The target is EutL, a bacterial microcompartment shell protein from Clostridium perfringens.

Target sequence: MKNDLIRPNVLSVKIISNVSPEMAKKLELEPHHKSLGLITADCDDVTYTALDEATKAAEVDVVYARSMYAGAGNASTKLAGEVIGILAGPSPAEVRSGLNATLDFIDSGVGFVSANEDDSICYYAQCVSRTGSYLSKTAGIREGEALAYLVAPPLEAMYALDAALKAADVEMCEFFAPPTETNFAGALLTGSQSACKAACDAFAEAVQSVASNPLGF

Starting design, a 64-residue minibinder: PRNQDISPFSRRDQRLLRRLRRRVRRAMRELRRTGTEASLLRLLEAIERFFDAFDAAEERARAR

Co-folded model of the target and the binder:
């Protein structure tokens, strides 16, 4: 239903307490990366945001993060697909802290929001007021700078990105161009914390506007 | 999110990529079940094989 939160599902969480030399080589780990925290989930954008939160809450780094979109059928889904994320840290305790921060974020009421009754149009408009080491690197900005993480179906995203860029003093760091296998598009925008929040609000409003009158122009 | 749309690729490339995606999915289930380093290594290799094949298919499609 309109304004419903589409909750991501955590599929598994594991800790590898003492990483082998073979795994350290495969993941190109630094010498202080002794332990790994693994998470799999069914929504990659929310999980990437959550992993970034972990880098701010504990002494961990995101050393691997990949979306594995399910086959052609996912082109019509409202979720981005299955993801694996790997945190690395100096001890199992630090990695556990990072995984707990990841899980707390996922359980915090953040996610895709439905713009209509049948959930056929869903969007993600998350203001990251202070990026950690993961999203700052992804966006090519300095750690701690703010980010608007914006995702919607292709038409809605293109319309809503235009609205967001006009509504706030933000600039585009990354563009998720349509088409994608999951049938989503979007961008990462940066600016002040208040500008990123305004961009998220303008994006969400614009997606909802299209959803309320999809044939109007 | 990274584009993984295979629809522009040849039928042969699409068949390969679907098979490799199924292997990734199987490796993901095994990792969930066991949580071992060995199962993680197998998953990482399956993902690498998928993206190597994807990149090759993308290059072939671009070259036509």
């Amino acid at each position: 239903m309109k304004n419903d939160l589409i909750r991501p599902n955590v599929l598994s969480v594991k800790i590898i307490s003492n990483v082998s030399p073979e795994m350290a080589k495969k993941l190109e780990l630094e010498p202080h990366h002794k332990s790994l925290g693994l998470i799999t989930a069914d929504c990659d954008d929310v999980t990437y945001t959550a992993l970034d939160e972990a880098t701010k809450a504990a002494e961990v780094d995101v050393v691997y993060a990949r979306s594995m979109y399910a086959g052609a059928g996912n082109a019509s889904t409202k979720l981005a697909g299955e993801v694996i994320g790997i945190l690395a840290g100096p001890s199992p305790a630090e990695v556990r802290s990072g995984l707990n921060a990841t899980l707390d974020f996922i359980d915090s009421g953040v996610g895709f929001v439905s713009a209509n009754e049948d959930d056929s149009i869903c969007y993600y408009a998350q203001c990251v007021s202070r990026t950690g080491s993961y999203l700052s690197k992804t966006a090519g900005i300095r750690e701690g700078e703010a980010l608007a993480y914006l995702v919607a179906p292709p038409l809605e995203a293109m319309y809503a990105l235009d609205a967001a860029l006009k509504a706030a003093d933000v600039e585009m760091c990354e563009f998720f161009a349509p088409p994608t296998e999951t049938n989503f598009a979007g961008a990462l925008l940066t600016g002040s914390q208040s500008a990123c929040k305004a961009a998220c609000d303008a994006f969400a409003e614009a997606v909802q506007s299209v959803a309320s009158n999809p044939l109007g122009f | 999110p990274r584009n993984q749309d295979i629809s522009p690729f040849s039928r042969r490339d699409q068949r390969l990529l679907r098979r490799l995606r199924r292997r990734v999915r199987r490796a993901m289930r095994e990792l969930r079940r066991t949580g071992t380093e060995a199962s993680l290594l197998r998953l990482l290799e399956a993902i690498e094989r998928f993206f190597d094949a994807f990149d090759a298919a993308e290059e072939r499609a671009r070259a036509r």

All structures and binding effects described here are computed, and none has been measured.

Variant 1 makes three mutations in the binder: R to V at position 2, N to R at position 3, and F to D at position 51. Predicted binding is essentially unchanged. In the N-terminal loop, V2 removes a positive charge from beside target R66 and rests against target F176 and T180. However, R3 brings a positive charge back near R66 while hydrogen bonding to target Y69, and binder Q4 loses its hold on the target backbone. In helix 2, D51 replaces packing against R66 with a salt bridge. The gains and losses may cancel, and the starting sequence remains the working design.

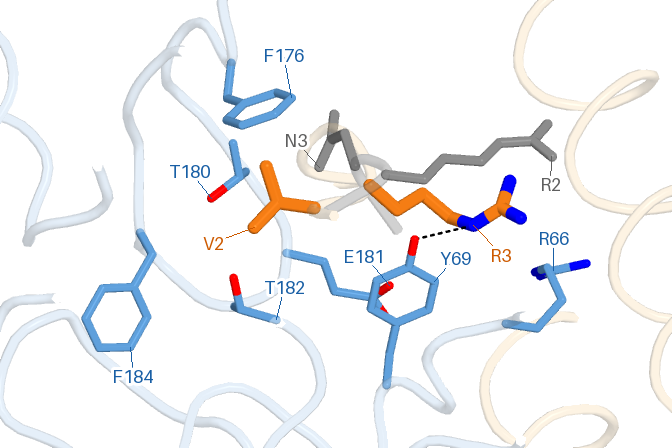
R to V at position 2 and N to R at position 3 near target R66, Y69 and F176, with old side chains gray, new ones orange and target residues blue. Only one of the repeated predictions is pictured each time, with dashes for its possible hydrogen bonds; the text counts only contacts that most of the models share.

Variant 2, L to F at position 44, is predicted to bind more weakly. This helix 2 leucine lies against target K26, L27 and Y64. The ring keeps those neighbors and adds M23 and I86, but elsewhere binder R21 loses its salt bridge to target E181 and binder Q4 its hydrogen bond to target Y69. The extra bulk may alter how the whole binder sits. L44 stays.

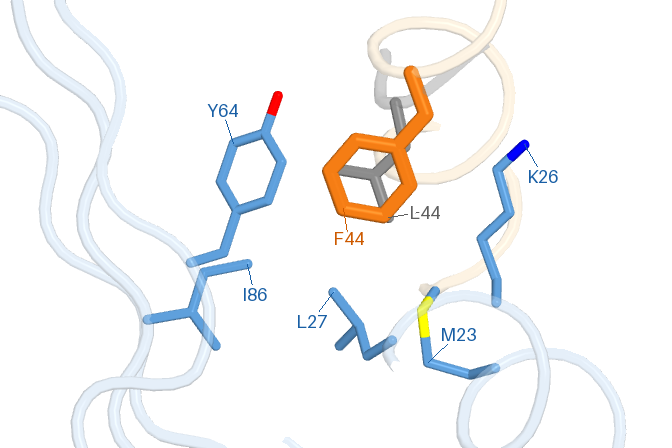
L to F at position 44, among target M23, K26, L27, Y64 and I86.

Variant 3 changes M to F at position 28 and is favored by the calculation. From helix 1, the methionine meets target T40, E82 and I84 on the β-strands. Phenylalanine keeps these contacts and extends to V83, while binder L43 comes against target I84. A flat, rigid ring probably covers this surface better than a flexible chain does. F28 enters the working design.

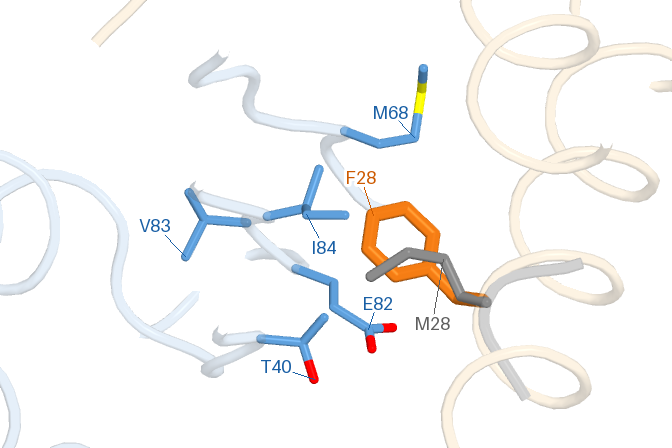
M to F at position 28, with target T40, E82, V83 and I84.

Variant 4, G to Q at position 35, is expected to hurt. The glycine, in the loop between the binder's helices, only grazes target K14. Glutamine lies against K14 and hydrogen bonds to the backbone of target V13, so the local contacts do not explain the result. The cost may lie elsewhere, as binder I47 leaves target Y64 and binder D5 approaches the similarly charged target E181. G35 is kept.

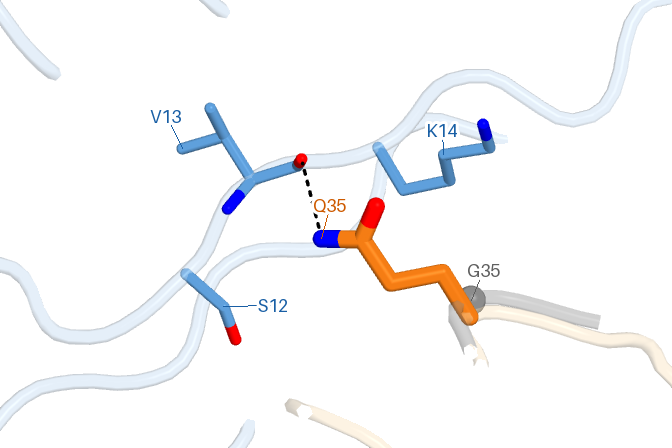
G to Q at position 35, beside target S12, V13 and K14.

Variant 5 combines Q to R at position 4, R to W at position 32, and F to H at position 51. Predicted binding is greatly reduced. R4 gives up the glutamine's hydrogen bonds to the backbone of target S67 and Y69, and the binder shifts, with its N-terminal loop moving toward target S120 and P153. W32 in helix 1 gains a hydrogen bond to target S12 but forfeits the salt bridge to target E82. H51 hydrogen bonds to target R66 and S67. The lost polar anchors may matter most, though no mutation is isolated, and all three are dropped.

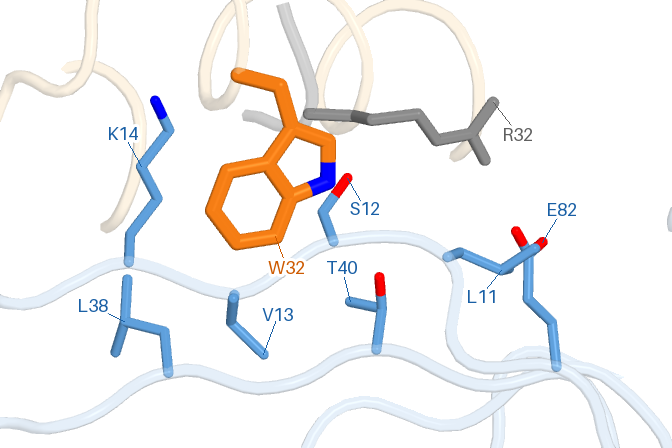
R to W at position 32, near target S12, K14, L38, T40 and E82.

Variant 6 carries L to I at position 31, E to H at position 37, and L to F at position 44. It is strongly disfavored by the calculation, which finds no reliable placement for the binder, so there are no new contacts to read. In the working design, L31 has only marginal contact, E37 hydrogen bonds to target S20, and L44 sits against target K26, L27 and Y64. F44 was already unfavorable alone, but each mutation's share here is unknown. None is kept.

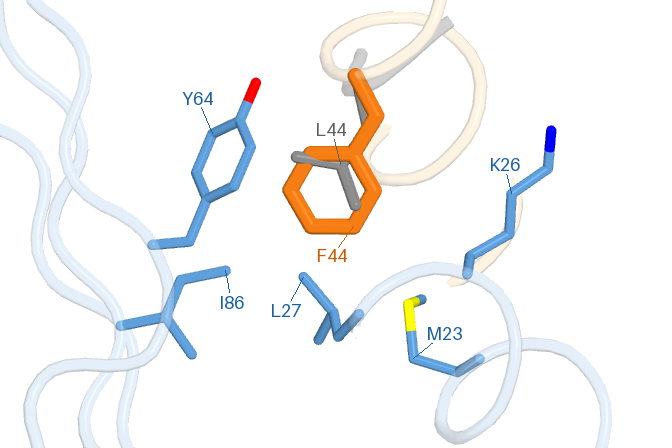
L to F at position 44, shown with target M23, K26, L27, Y64 and I86.

With variant 7, F to W at position 28, predicted binding is reduced. The indole keeps the phenylalanine's neighbors, reaches target M68 and hydrogen bonds to target E82. Meanwhile binder R32 loses its salt bridge to that glutamate, and binder L43 and I47 lose contact with target I84 and Y64, respectively. The larger ring seems to gain its contacts at the expense of the residues around it. F28 stays.

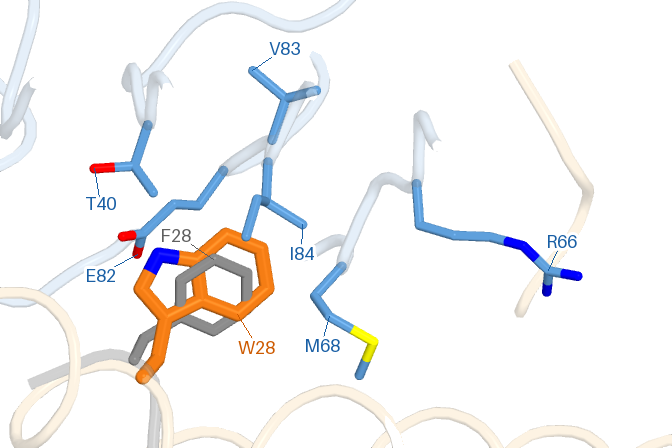
F to W at position 28, among target T40, M68, E82, V83 and I84.

Variant 8, F to Y at position 28, is predicted to bind more weakly than the working design. Tyrosine hydrogen bonds to target T40 and touches M68, but no longer covers target V83 and I84. Satisfying the hydroxyl may draw the ring away from these hydrophobic residues. Together with the tryptophan result, this suggests that the site prefers a plain, nonpolar ring, and F28 is retained.

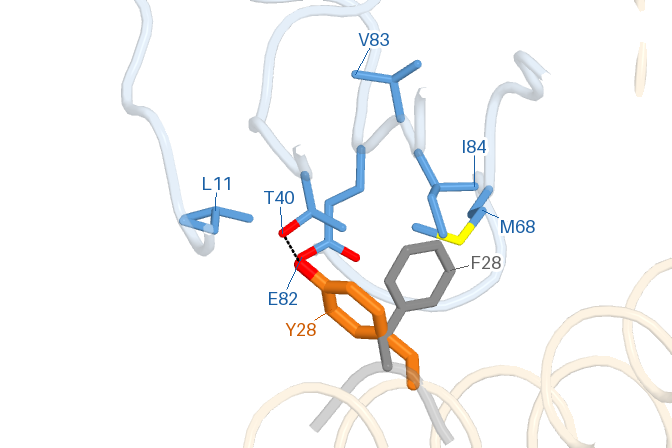
F to Y at position 28, with target T40, M68, E82, V83 and I84.

Variant 9 introduces R to F at position 25, L to W at position 41, and E to D at position 45. It is predicted to bind more tightly. R25 in helix 1 has no consistent partner, whereas F25 nestles against target M68, Y69, A70, G81 and E82. In helix 2, W41 presents a broader surface to the leucine's old neighbors, target E22, M23 and K26. D45, like the glutamate before it, only skims K26. Either aromatic residue could help by burying more surface, but this variant cannot divide the credit. All three mutations join the working design.

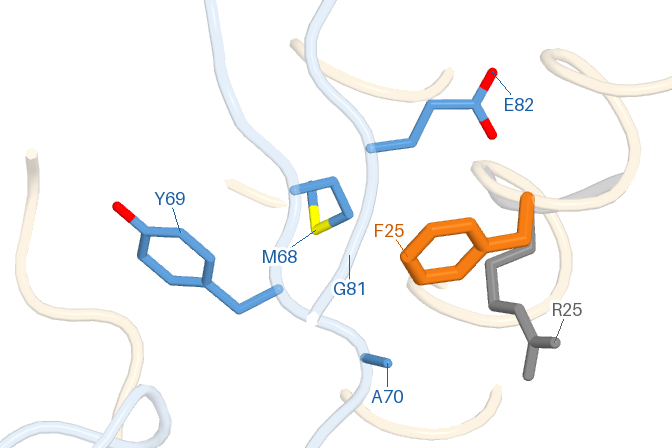
R to F at position 25, next to target M68, Y69, A70, G81 and E82.

Variant 10 changes Q to W at position 4 and is disfavored by the calculation. The glutamine hydrogen bonds to the backbone of target S67 and Y69. Tryptophan lies along the same stretch without those bonds, and the salt bridge from binder R21 to target E181 also disappears. Binder N3 picks up new hydrogen bonds, apparently too little to compensate. An amide, which can both donate and accept, seems the better match for this backbone. Q4 stays.

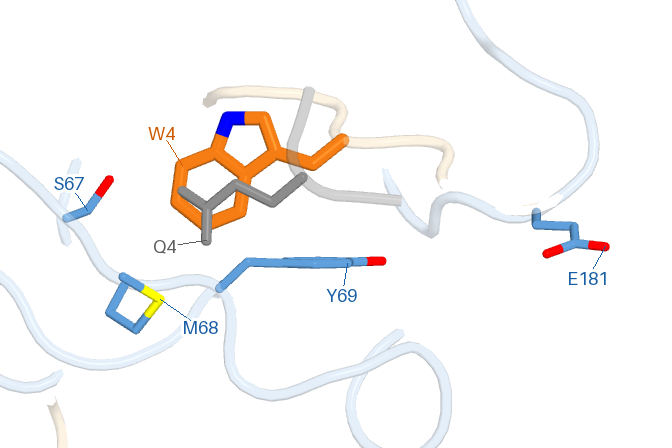
Q to W at position 4, alongside target S67, M68, Y69 and E181.

Variant 11, L to D at position 44, is expected to hurt. Aspartate forms a salt bridge with target K26 and a hydrogen bond with target Y64, but loses the leucine's contact with target L27. Binder E48 also loses its own bridge to K26, so one ion pair merely replaces another. Stripping water from a carboxylate at this partly hydrophobic site is probably costly too. The working design keeps L44.

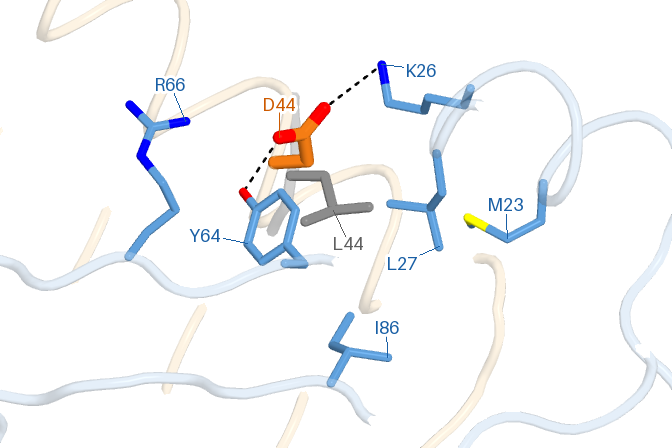
L to D at position 44, near target K26, L27 and Y64.

Variant 12, P to Y at position 1, leaves predicted binding about the same. Proline rests on target F176. Tyrosine keeps that contact, adds target Y48, and hydrogen bonds to target D45 and Y149. In exchange, binder R21 loses its salt bridge to target E181, and binder R21 and F51 both part from target M68. What the tip of the chain gains may be lost along the helices, and the mutation is not adopted.

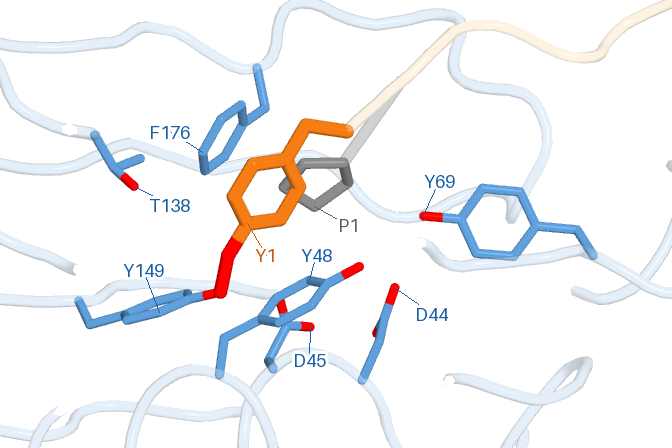
P to Y at position 1, with target D45, Y48, Y149 and F176.

Variant 13 changes G to T at position 35, and the calculation shows no clear preference. Threonine makes fuller contact with target K14 than glycine does, while binder L31 slips away from target L38. The connecting loop therefore appears to tolerate a small side chain, which argues against a strict need for glycine as the reason glutamine fared worse. G35 remains.

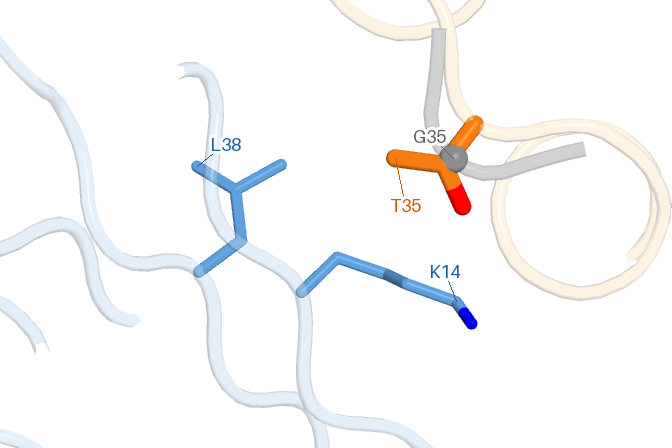
G to T at position 35, beside target K14 and L38.

In variant 14, R to E at position 2, predicted binding is slightly improved. The arginine holds a positive charge close to target R66. Glutamate turns that likely repulsion into a salt bridge, and it also lies against target Y69 and hydrogen bonds to it through its own backbone. The gain may be small because a terminal loop is mobile, or because binder D5 now sits near the negative charge of target E181. E2 is carried forward.

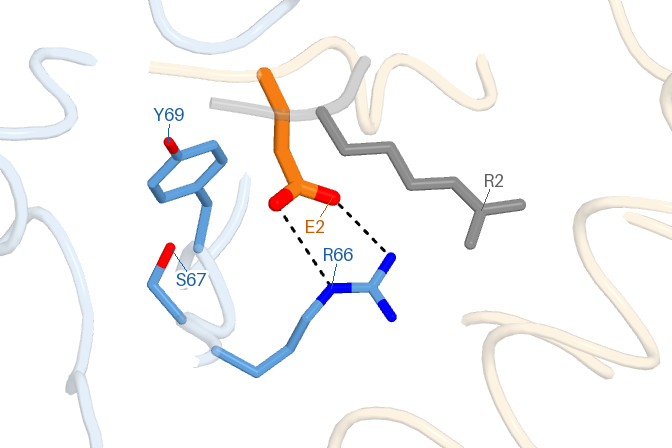
R to E at position 2, with target R66, S67 and Y69.

Variant 15, F to Q at position 25, is predicted to bind about as well as the working design. The ring's contacts with target M68, Y69, A70 and G81 shrink to a glancing touch on A70, and the contacts do not explain why this costs so little. The result hints that the gain in variant 9 owes more to its other mutations, or to removing the arginine, than to the ring itself. F25 stays.

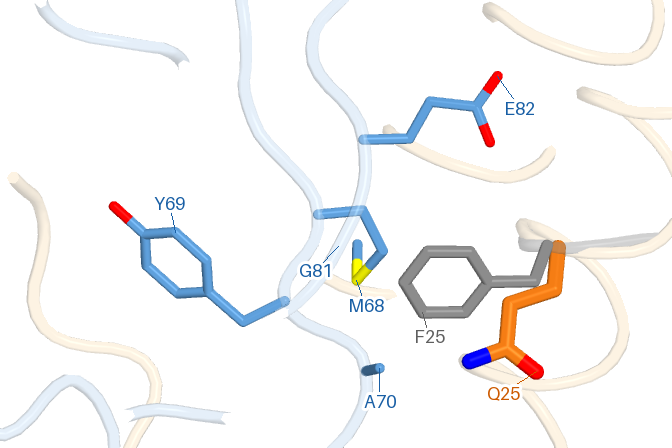
F to Q at position 25, near target M68, Y69, A70 and G81.

Variant 16 brings together N to L at position 3, F to K at position 25, and G to W at position 35. It is predicted to bind far more weakly. L3 gains packing against target F176, A177 and P179, and W35 spreads over target S12, K14, L38 and T40. K25 retains only target A70, and binder E2 and Q4 each lose an interaction with target Y69. Bulk at position 35 or a restored positive charge at position 25 could be responsible, but their effects cannot be separated. The variant is set aside.

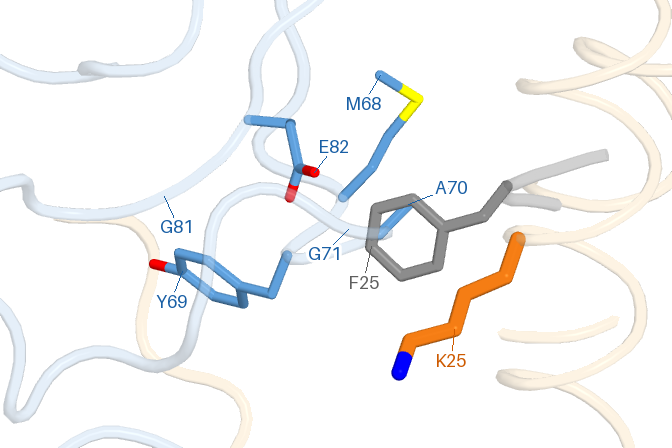
F to K at position 25, with target M68, Y69, A70 and G81.

Variant 17, E to L at position 37, is expected to hurt substantially. At the start of helix 2, the glutamate hydrogen bonds to both the backbone and the side chain of target S20. Leucine can do neither and keeps only the contact with target I16. The distant N-terminal loop also loosens at target Y69. The carboxylate probably fixes this end of the binder in a way that hydrophobic contact cannot, and E37 is retained.

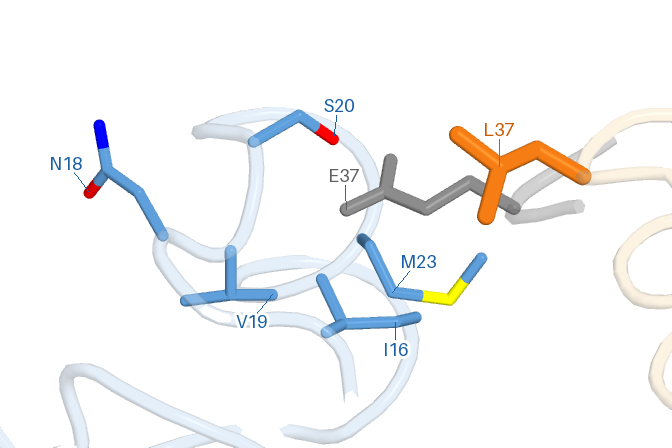
E to L at position 37, among target I16, V19, S20 and M23.

Variant 18 changes F to Y at position 25 and is strongly disfavored by the calculation. The ring leaves target M68, Y69 and G81 and lies against A70, G71 and E82. Binder Q4 loses its hydrogen bonds to target S67 and Y69, and binder E2 no longer rests on Y69. Since glutamine is tolerated here, neither polarity nor lost ring packing is a sufficient explanation. More likely, the longer rigid side chain fits poorly and disturbs the neighboring loop contacts. F25 is kept.

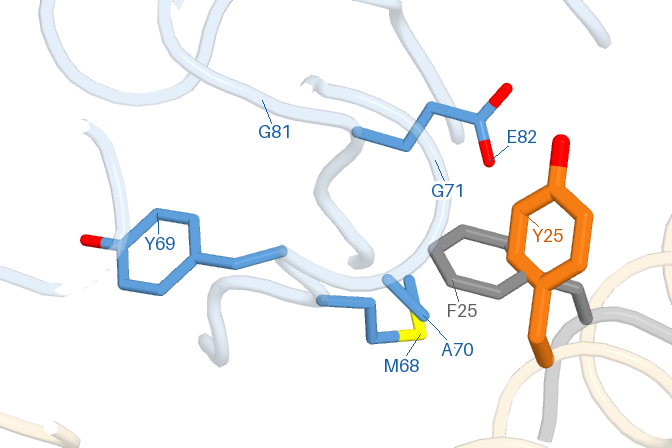
F to Y at position 25, beside target M68, Y69, A70, G71, G81 and E82.

Variant 19 combines F to R at position 28, W to R at position 41, and L to E at position 44. Predicted binding is sharply reduced, and no trustworthy bound arrangement emerges. In the working design, F28 covers target T40, E82, V83 and I84, while W41 and L44 lie along the target helix around K26. Charging all three probably destroys much of the hydrophobic binding face, though their individual effects are unknown. None is adopted.

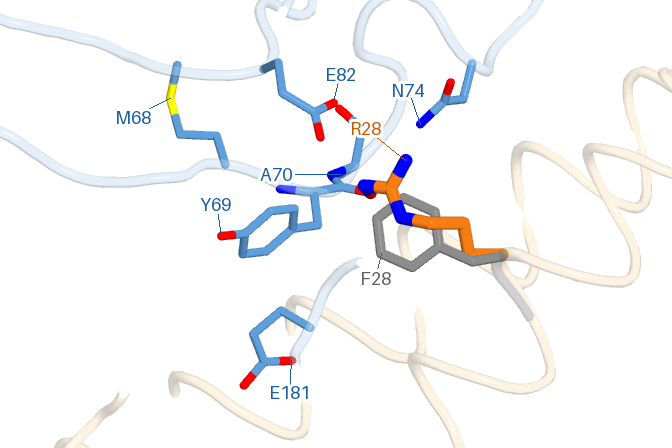
F to R at position 28, with the old binder laid onto the new pose, near target M68, Y69, A70 and E82.

The best design overall is variant 14, which is predicted to bind far more tightly than the start. It carries R to E at position 2, R to F at position 25, M to F at position 28, L to W at position 41, and E to D at position 45.

Final sequence: PENQDISPFSRRDQRLLRRLRRRVFRAFRELRRTGTEASLWRLLDAIERFFDAFDAAEERARAR

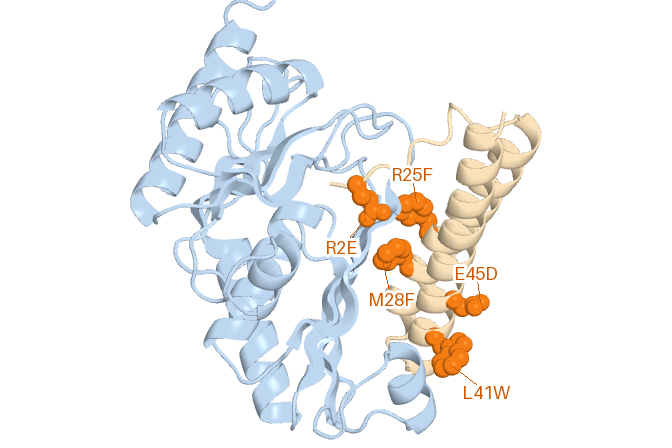
The whole final complex, with the target pale blue, the binder pale orange, and side chains that differ from the start as orange spheres.

Against EutL, the predictions favor a hydrophobic face on two helices, held in place by polar contacts at its edges. At the center, binder position 28 does best as phenylalanine over target T40, V83 and I84, ahead of methionine, tryptophan and tyrosine. Position 44 prefers leucine to either a larger ring or a negative charge. Binder L40, W41 and L43 extend this face, and binder V24, F25, F50 and F51 gather around target M68. Position 25 accepts glutamine about as well as phenylalanine.

At the edges, the calculations favor glutamate at position 37 for hydrogen bonds to target S20, glutamine at position 4 for the backbone of target S67 and Y69, and, slightly, glutamate at position 2 opposite target R66. Salt bridges from binder R21, R32 and E48 to target E181, E82 and K26, respectively, complete the modelled interface. The predictions argue against tyrosine at position 25, charges in the hydrophobic face, hydrophobic replacements for Q4 or E37, and probably long side chains at position 35. A larger residue that adds contacts locally often costs others elsewhere, so the favored side chains are those that fit while leaving these anchors in place.